Interviewer: What is the target?

Designer: A PqqD family protein from the Sulfolobaceae, possibly just one domain of it.

Interviewer: And the site, given this target and this 71-residue starting minibinder?

Target: MKKFDDCCNPKRESASDFLMSQKYVGRNLEGYKCEVIKTQKGNVQIFWKKEGEKIDLRYYSPSCFTTKIALEALCEWINNGEVKNAKEAIEKLSKIKGYKITEDVKNLVYEIFTRVI

Starting binder: SIFMEIARMLQSREFLEEMVRRHSTARDAGDHILEYIMEREDRITPEEQDELIRLLARFLRAFERLKRALQ

The predicted pose of the binder on its target:
Amino acid sequence: MKKFDDCCNPKRESASDFLMSQKYVGRNLEGYKCEVIKTQKGNVQIFWKKEGEKIDLRYYSPSCFTTKIALEALCEWINNGEVKNAKEAIEKLSKIKGYKITEDVKNLVYEIFTRVI
Amino acid sequence: SIFMEIARMLQSREFLEEMVRRHSTARDAGDHILEYIMEREDRITPEEQDELIRLLARFLRAFERLKRALQ
């Protein structure tokens, strides 16, 4: 599969980019591992599978824009190999334009890496 | 309620026109509005948040249409 990294696949950089184009939302995914993670803002479901070194991470979160933006960005970065650990992911989340990372989101990121990686 | 205030604002032609004047792109306008919402998200139910996403998407499409019409 050819990489789409120009005008066909513009990089998402801001809070609205991630929220308005949610590509990694999943529900009832056959063949995926599933975990529920509790947050201060509500429960988050994550779904993942590993095929060799490739990770296919998806999520479902019924609440909180702050959480949805973080999950969408994290899925993109993990699935594309752009972050290796929770610390790198938190650093990138802190740089999303129009987004202020919270401690609750930092904990969520650590919980996800513990389970998936 | 915070939800009703934001929902009314997102459906206001006056607000749409103001945001088109203040912002160059739908992305900038959307980020501004989202920052306001996220600071108040504890007072908005999950169902209300889902509705706000739909209203915001419609608002930003209207923003783009109006921006193009003014060029």
């Amino acid at each position: 599969m050819k990489k789409f990294d120009d005008c066909c696949n513009p990089k998402r950089e801001s809070a609205s980019d991630f929220l308005m184009s949610q590509k990694y939302v999943g529900r009832n995914l056959e063949g995926y591992k599933c975990e529920v993670i509790k947050t201060q803002k509500g429960n988050v479901q994550i779904f993942w599978k590993k095929e060799g070194e490739k990770i296919d991470l998806r999520y479902y979160s019924p609440s909180c824009f702050t959480t949805k933006i973080a999950l969408e960005a994290l899925c993109e970065w993990i699935n594309n190999g752009e972050v290796k650990n929770a610390k790198e992911a938190i650093e990138k989340l802190s740089k999303i334009k129009g987004y202020k990372i919270t401690e609750d989101v930092k904990n969520l990121v650590y919980e996800i890496f513990t389970r998936v990686i | 309620s915070i939800f009703m205030e934001i929902a009314r604002m997102l459906q206001s032609r006056e607000f749409l026109e103001e945001m088109v004047r203040r912002h160059s792109t739908a992305r900038d306008a959307g980020d501004h509005i989202l920052e306001y919402i996220m600071e108040r998200e504890d007072r908005i139910t999950p169902e209300e948040q889902d509705e706000l996403i739909r209203l915001l998407a419609r608002f930003l499409r209207a923003f783009e249409r109006l921006k193009r019409a003014l060029q």

Designer: The binder's third and fourth helices and their connecting loop cover two stretches of the target, Ser14 to Met20 and Ser63 to Ile69, and also reach its Lys41 and Tyr99. Every structure and binding effect here, however believable, is computed rather than measured. Changes are always in the binder, and each variant is compared with the reference, the best design so far.

Interviewer: Take Leu34Phe/Gln49Gly. Leu34 rests on the target's Ala15, Ser16, Leu19 and Phe65, while Gln49 touches Phe65 and hydrogen-bonds to the Cys64 backbone. Does binding strengthen, weaken or hold?

Designer: It weakens greatly, by this estimate. Phe34 trades target Phe65 for Ile69, and Gly49 only grazes Phe65. Both changes loosen the grip on that ring, which may explain the loss.

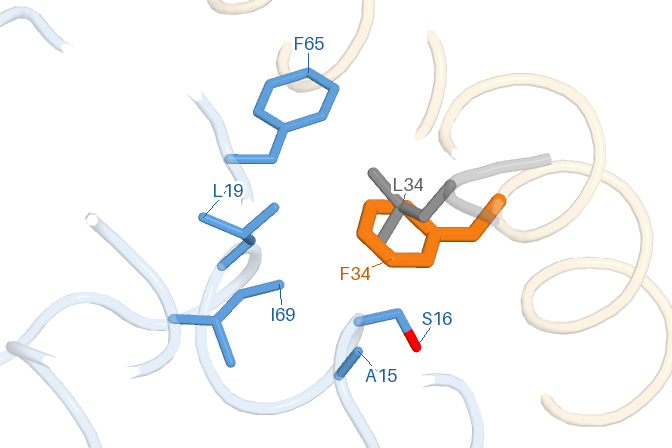
Leu34Phe near target Ala15, Leu19, Phe65 and Ile69, with the old side chain gray, the new one orange and target residues blue. Dashes in these pictures mark polar contacts in a single prediction; the text counts only contacts that most of the models share.

Interviewer: Glu41 forms a salt bridge with target Lys41, touches Cys64 and hydrogen-bonds to Phe65 and Thr66. Ile53 lies against target Leu19 and Phe65. After Glu41Tyr/Ile53Met, does the binder attach better?

Designer: No, it is predicted to attach far less well, with no reliable placement. Tyrosine may be too bulky for that polar spot, though Met53 could contribute.

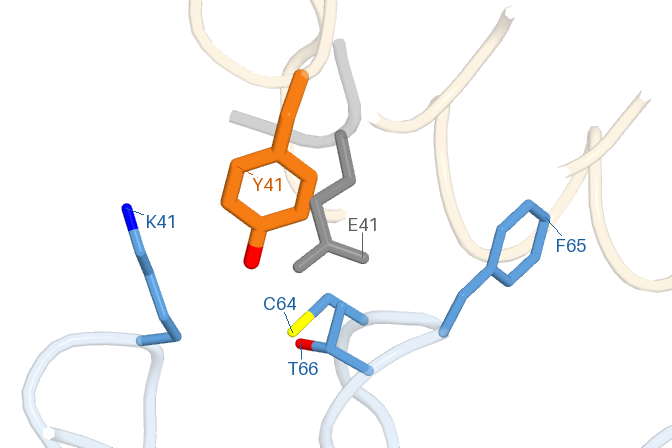
Glu41Tyr beside target Lys41, Cys64, Phe65 and Thr66.

Interviewer: Arg27 touches target Ser14 and pairs with Asp17, while Ile44 has no lasting contact. Would Arg27Ser/Ile44Gly bind less well than the reference?

Designer: Yes, much less well in the model. Ser27 hydrogen-bonds to target Ser14, but its salt bridge is gone and the binder's Glu41 loses several contacts. Glycine might slacken the loop carrying Glu41, but neither change is isolated.

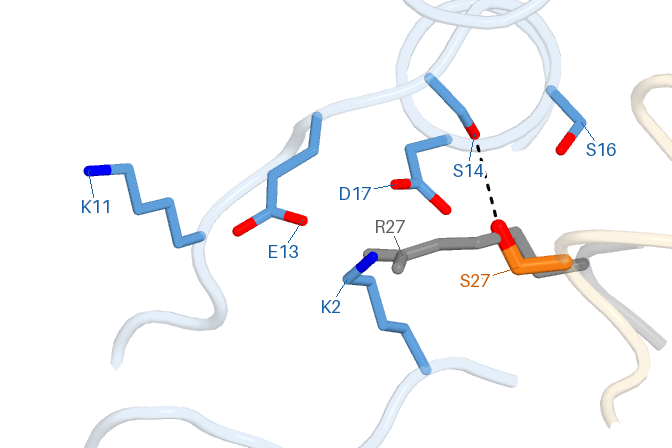
Arg27Ser near target Ser14, Ser16 and Asp17.

Interviewer: Pro46 sits against target Ser63, and Leu55 has no regular partner. Is the binder improved by Pro46Ile/Leu55Lys?

Designer: It appears not; predicted binding worsens. Ile46 reaches both Ser63 and Cys64 on the target. Contacts elsewhere come and go without clearly explaining the decline.

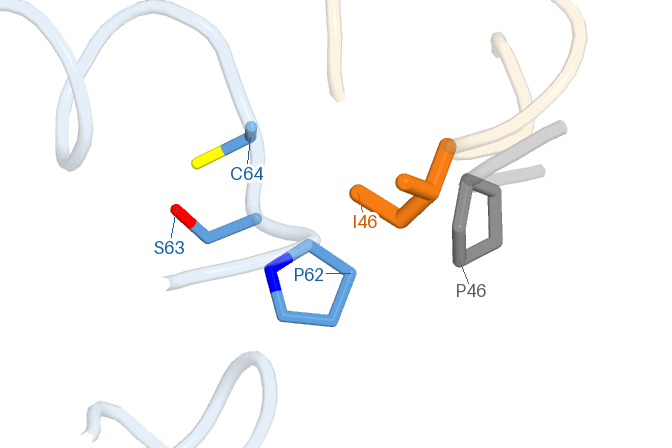
Pro46Ile beside target Pro62, Ser63 and Cys64.

Interviewer: What is your estimate for Arg27His/Glu39Tyr/Glu41Arg/Ile53Val? Glu39 makes no consistent contact, while Arg27, Glu41 and Ile53 meet target Asp17, Lys41 and Phe65, respectively.

Designer: Binding weakens sharply, by this estimate, and the binder's position becomes uncertain. Arginine facing the target's Lys41 could be repelled, but that is only one possible cause.

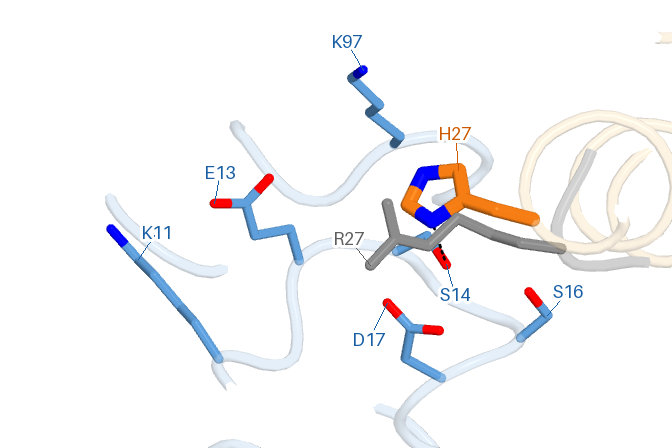
Arg27His near target Ser14, Ser16 and Asp17.

Interviewer: Leu34Glu/Glu41Val replaces the leucine on target Leu19 and Phe65 and the glutamate bonded to Lys41 and Thr66. Does the binder attach better?

Designer: No, far less well in the prediction, which finds no convincing arrangement. The chemistry seems reversed: a charge faces a greasy patch, and a greasy side chain faces polar partners.

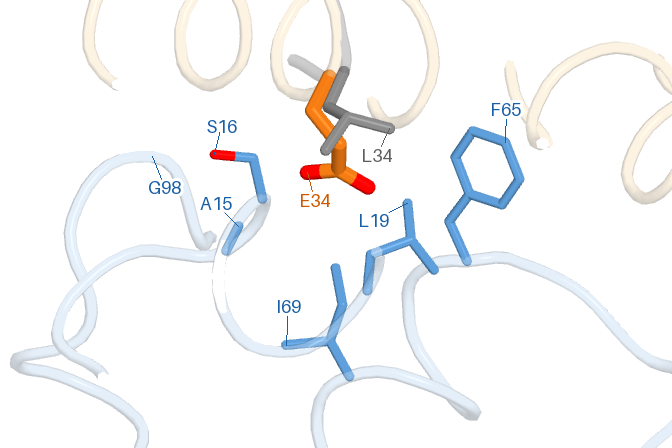
Leu34Glu near target Ala15, Leu19, Phe65 and Ile69.

Interviewer: Would Glu41Gln/Ile53Phe bind less well? It alters the partner of target Lys41 and Thr66, and the isoleucine on Leu19 and Phe65.

Designer: No, it is expected to bind better, and it becomes the reference. Gln41 gives up the salt bridge but still touches target Cys64 and hydrogen-bonds to Thr66. Phe53 keeps the old partners and adds target Met20. Broader hydrophobic contact may help, although the changes come together.

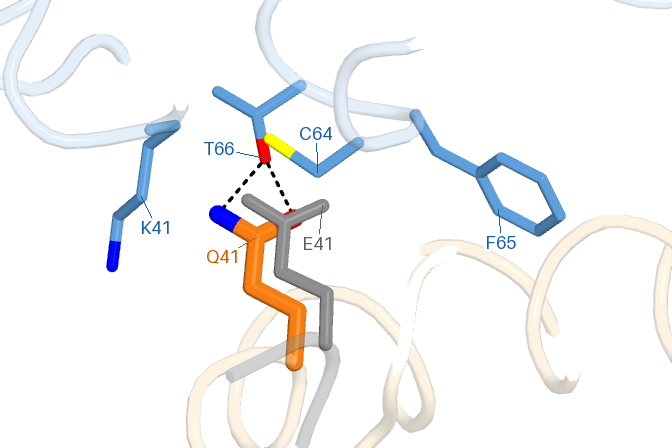
Glu41Gln beside target Lys41, Cys64, Phe65 and Thr66.

Interviewer: Arg27 now meets target Ser14, Ser16 and Asp17. Gln49 touches Cys64 and Phe65, bonding to the latter's backbone. Is Arg27Ser/Gln49Phe an improvement?

Designer: It appears not; computed binding worsens greatly. With no trustworthy model of the complex, there are no contacts to show which change matters.

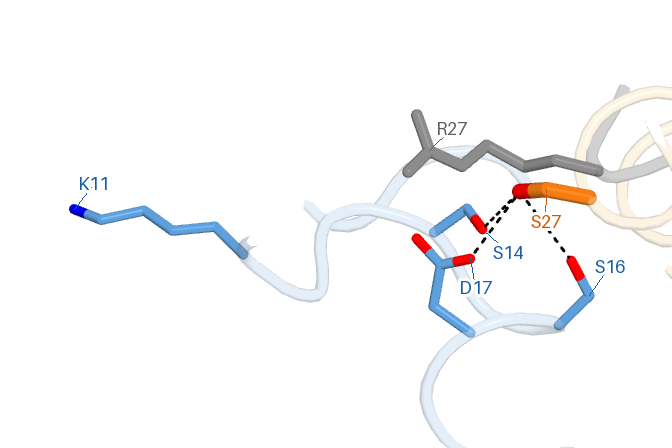
Arg27Ser near target Lys11, Ser14, Ser16 and Asp17.

Interviewer: Consider Arg27Ser/Asp28Glu/Met38Glu/Ala57Val. Arg27 pairs with target Asp17 and Asp28 with Lys97. Met38 lies on Phe65, Thr66, Ile69 and Tyr99, and Ala57 skims Met20. Which way does binding go?

Designer: It is much weaker, by this estimate, and the binder sits differently. Ser27 moves to the target's Gly98, Tyr99 and Lys100, Glu28 touches Lys100, and Val57 meets Met20. Glu38 has no stable partner, suggesting that a charge suits methionine's largely hydrophobic niche poorly.

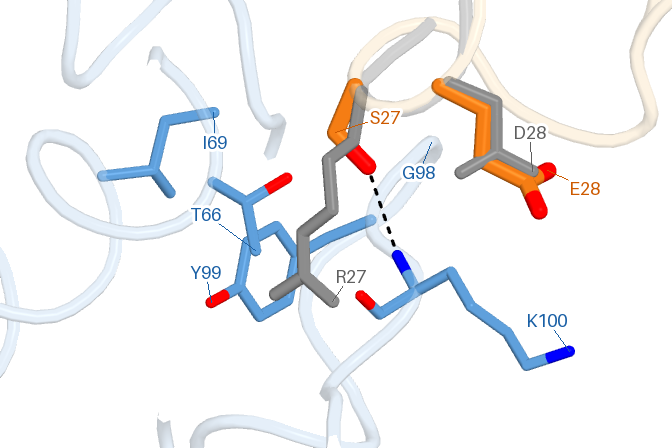
Arg27Ser and Asp28Glu near target Gly98, Tyr99 and Lys100, with the old binder laid onto the new pose.

Interviewer: With Arg27 still paired to target Asp17, and Phe53 on Leu19, Met20 and Phe65, does Arg27Ser/Phe53Glu attach better?

Designer: Yes, it attaches better in the model, and both changes carry forward. Ser27 hydrogen-bonds to target Ser14, Ser16 and Asp17. Glu53 still touches Phe65 while forming a hydrogen bond to Gln22 and a salt bridge to Lys68. The binder's Asp50 also pairs with Lys68, and its Leu60 reaches Met20.

Position 53 seems to border the hydrophobic patch, where either a ring or an acid can find partners. Ser27 also appears in predicted losses, so its effect may depend on accompanying changes.

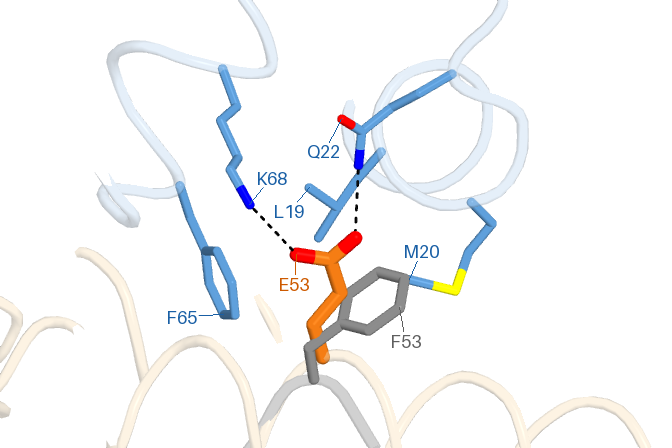
Phe53Glu among target Leu19, Met20, Gln22, Phe65 and Lys68.

Interviewer: Ile37, Met38 and Gln49 all touch target Phe65, and Pro46 brushes Ser63. Would Ile37Phe/Met38His/Pro46Asp/Gln49Leu bind less well?

Designer: Yes, far less well by prediction, and no dependable binding position emerges. Reshaping so much around the target's Phe65 probably spoils the fit.

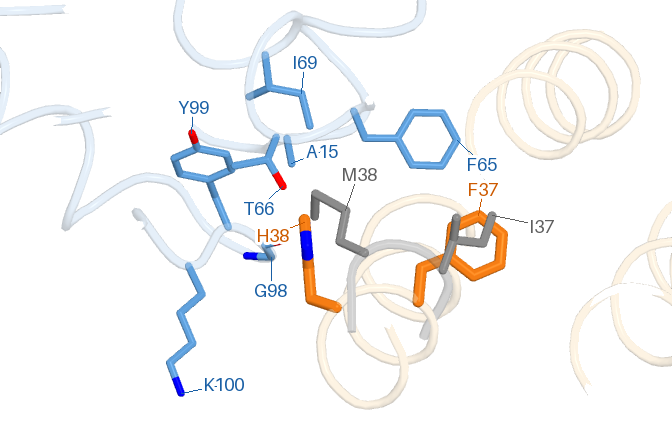
Met38His and Ile37Phe near target Phe65, Thr66, Ile69 and Tyr99.

Interviewer: Asp28 pairs with target Lys97, while Gln41 touches Cys64 and bonds to Thr66. Is the binder improved by Asp28Glu/Gln41Glu?

Designer: It appears not; predicted binding is about the same, so the reference stays. Glu41 regains target Lys41, but Glu28 loses Lys97 and Ser27 loses its bond to Ser14. These effects may cancel, or each may be small.

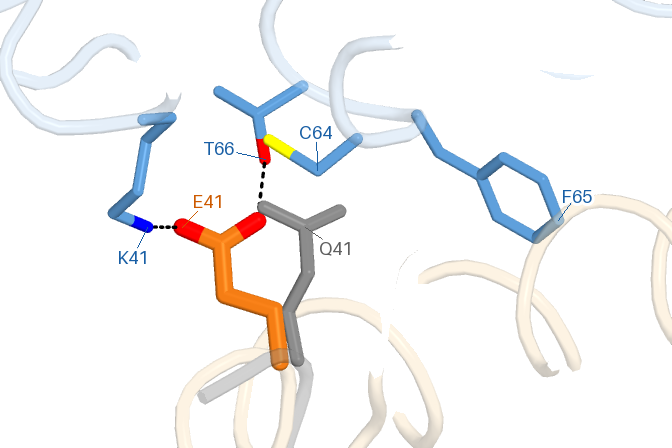
Gln41Glu beside target Lys41, Cys64, Phe65 and Thr66.

Interviewer: How do you rate Leu34Gly/Glu35Ala/Ile37Leu/Gln49Trp? Leu34, Ile37 and Gln49 share target Phe65, and Glu35 just reaches Gly98.

Designer: Binding weakens greatly, by this estimate, and the placement is unreliable. Glycine removes a central hydrophobic side chain and tends to destabilize helices, though the other changes may also hurt.

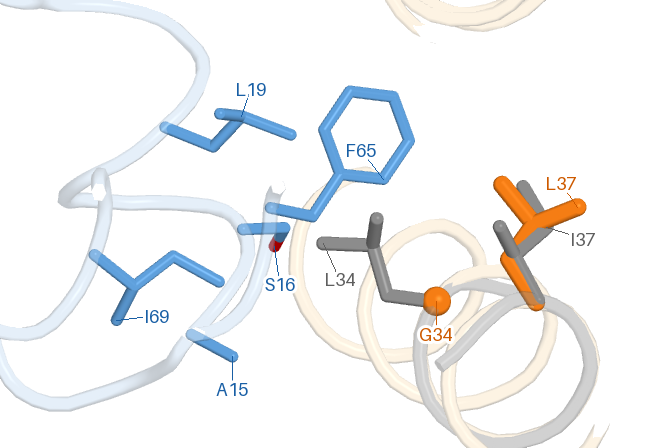
Leu34Gly and Ile37Leu near target Ala15, Leu19 and Phe65, with the variant laid onto the earlier design's pose.

Interviewer: Leu34 still covers target Ala15, Ser16, Leu19 and Phe65. Asp50 bonds to Ser63 and pairs with Lys68. After Leu34Phe/Asp50Glu, does the binder attach better?

Designer: No, it is modelled as attaching much less well. Phe34 keeps those partners and adds target Ile69, but the binder's Met38 loses Ile69, its Ser27 and Asp31 lose hydrogen bonds, and Glu50 holds nothing consistently. The ring may crowd its neighbors, and the longer acid may miss its partners.

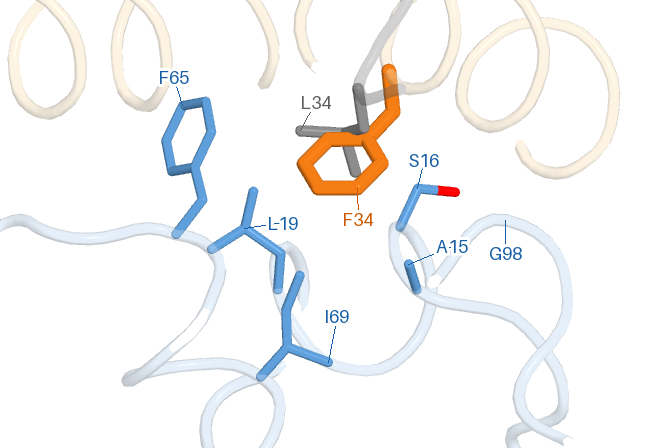
Leu34Phe near target Ala15, Ser16, Leu19, Phe65 and Ile69.

Interviewer: Would His32Tyr/Gln41Glu/Pro46Asp/Glu48Gln bind less well? Gln41 meets target Cys64 and Thr66, Pro46 grazes Ser63, and the other two have no persistent contacts.

Designer: No, about as well in the prediction, and the reference is kept. Glu41 adds hydrogen bonds to the backbone of target Phe65 and Thr66, Asp46 touches Ser63, and Tyr32 and Gln48 stay uninvolved. Position 41 seems to accept either amide or acid.

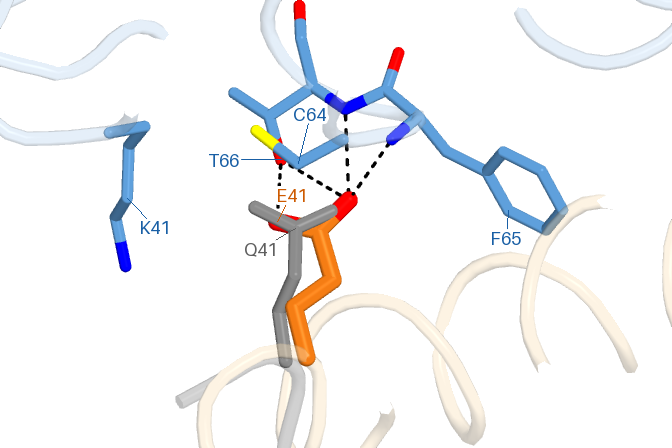
Gln41Glu near target Lys41, Cys64, Phe65 and Thr66.

Interviewer: Asp31 hydrogen-bonds to target Ser14, Ala15 and Ser16. Leu52 touches Phe65, while Asp42 and Ala57 skim Lys41 and Met20, respectively. Is Asp31Glu/Asp42Gln/Leu52Phe/Ala57Gln an improvement?

Designer: It appears not; expected binding falls steeply. Glu31 abandons those bonds for contact with target Lys97, and Gln42 has no partner. Phe52 stays on Phe65, and Gln57 reaches Leu19 and Met20. The binder's Asp50 and Leu56 also lose contacts. Aspartate's short reach probably suits the start of that target helix, where backbone amides are exposed.

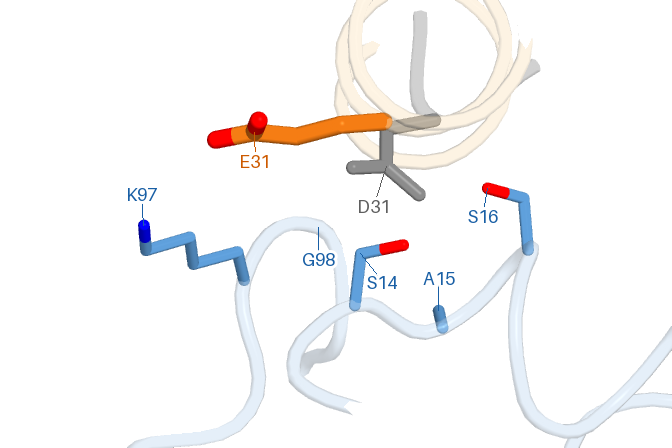
Asp31Glu near target Ser14, Ala15, Ser16 and Lys97.

Interviewer: What about Glu35Asp/Met38Gln/Leu56Met/Leu60Phe? Glu35 brushes target Gly98, Met38 lies on Phe65, Thr66, Ile69 and Tyr99, and both leucines touch Met20.

Designer: Binding weakens markedly, by this estimate. Gln38 turns to the backbone of target Gly98 and Lys100, and the binder's Asp35 and Glu39 pair with Lys100. Met56 and Phe60 keep Met20, with Phe60 adding Ser16. The new polar contacts apparently cannot replace methionine's hydrophobic ones.

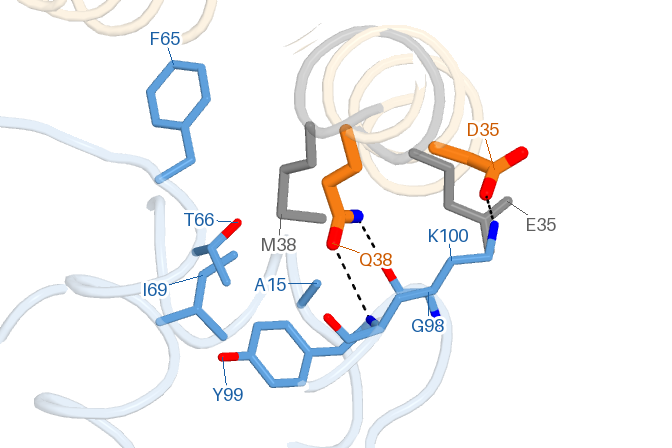
Met38Gln and Glu35Asp near target Phe65, Ile69, Gly98, Tyr99 and Lys100.

Interviewer: Gln41 meets target Cys64 and Thr66, and Gln49 touches and bonds to Phe65. Ser24 and Arg43 have no lasting contacts. Does Ser24Pro/Gln41Glu/Arg43Gln/Gln49Phe attach better?

Designer: Yes, it is predicted to attach better, and it becomes the reference. Phe49 spreads over target Ser63, Cys64 and Phe65, and Glu41 engages Lys41 and Thr66, although the binder's Asp50 loses Lys68. Pro24 and Gln43 remain without partners. Since Glu41 appears in neutral variants, the new ring is a plausible contributor, but it also appears in a large predicted loss, and the other loop changes could matter.

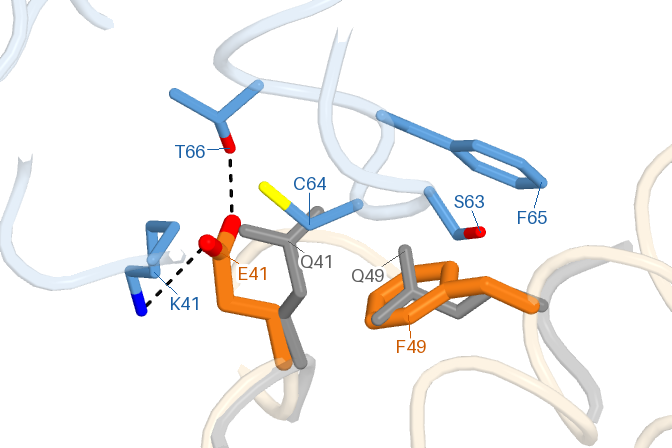
Gln41Glu and Gln49Phe beside target Lys41, Ser63, Cys64, Phe65 and Thr66.

Interviewer: Which design is best overall?

Designer: That one, with a confidently modelled interface and far better predicted binding than the start. It carries Ser24Pro/Arg27Ser/Arg43Gln/Gln49Phe/Ile53Glu, and position 41 is back to glutamate.

Final binder: SIFMEIARMLQSREFLEEMVRRHPTASDAGDHILEYIMEREDQITPEEFDELERLLARFLRAFERLKRALQ

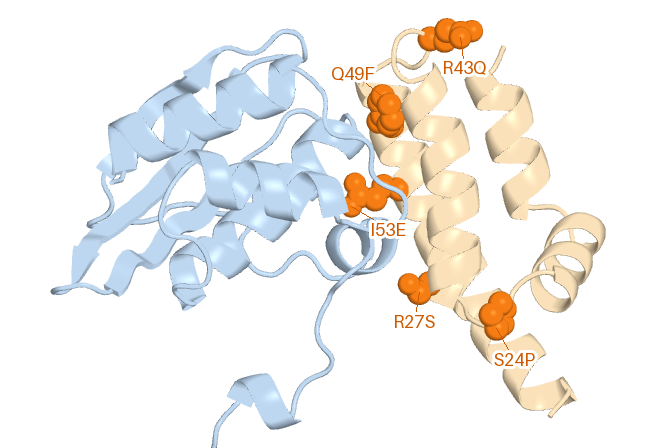
The whole final complex, with the target pale blue, the binder pale orange and side chains that differ from the start as orange spheres.

Interviewer: So what does this target want from a binder?

Designer: The predictions favor hydrophobic side chains around the target's Phe65: Leu34, Ile37, Met38, Leu52 and, in this setting, Phe49. Leu56 and Leu60 extend that surface to the target's Met20.

Around the edge, they favor polar groups of the right reach. Ser27 and Asp31 meet the target's Ser14 to Asp17 stretch, glutamate or glutamine at 41 meets its Thr66, Asp50 its Ser63, and Glu53 its Gln22 and Lys68.

Because changes always come in groups, the warnings are inferences. The predictions argue against a ring, charge or glycine at 34, polar replacements at 38, tyrosine, valine or arginine at 41, and longer acids at 31 or 50. They also discourage trading the hydrophobic center for extra salt bridges at the rim.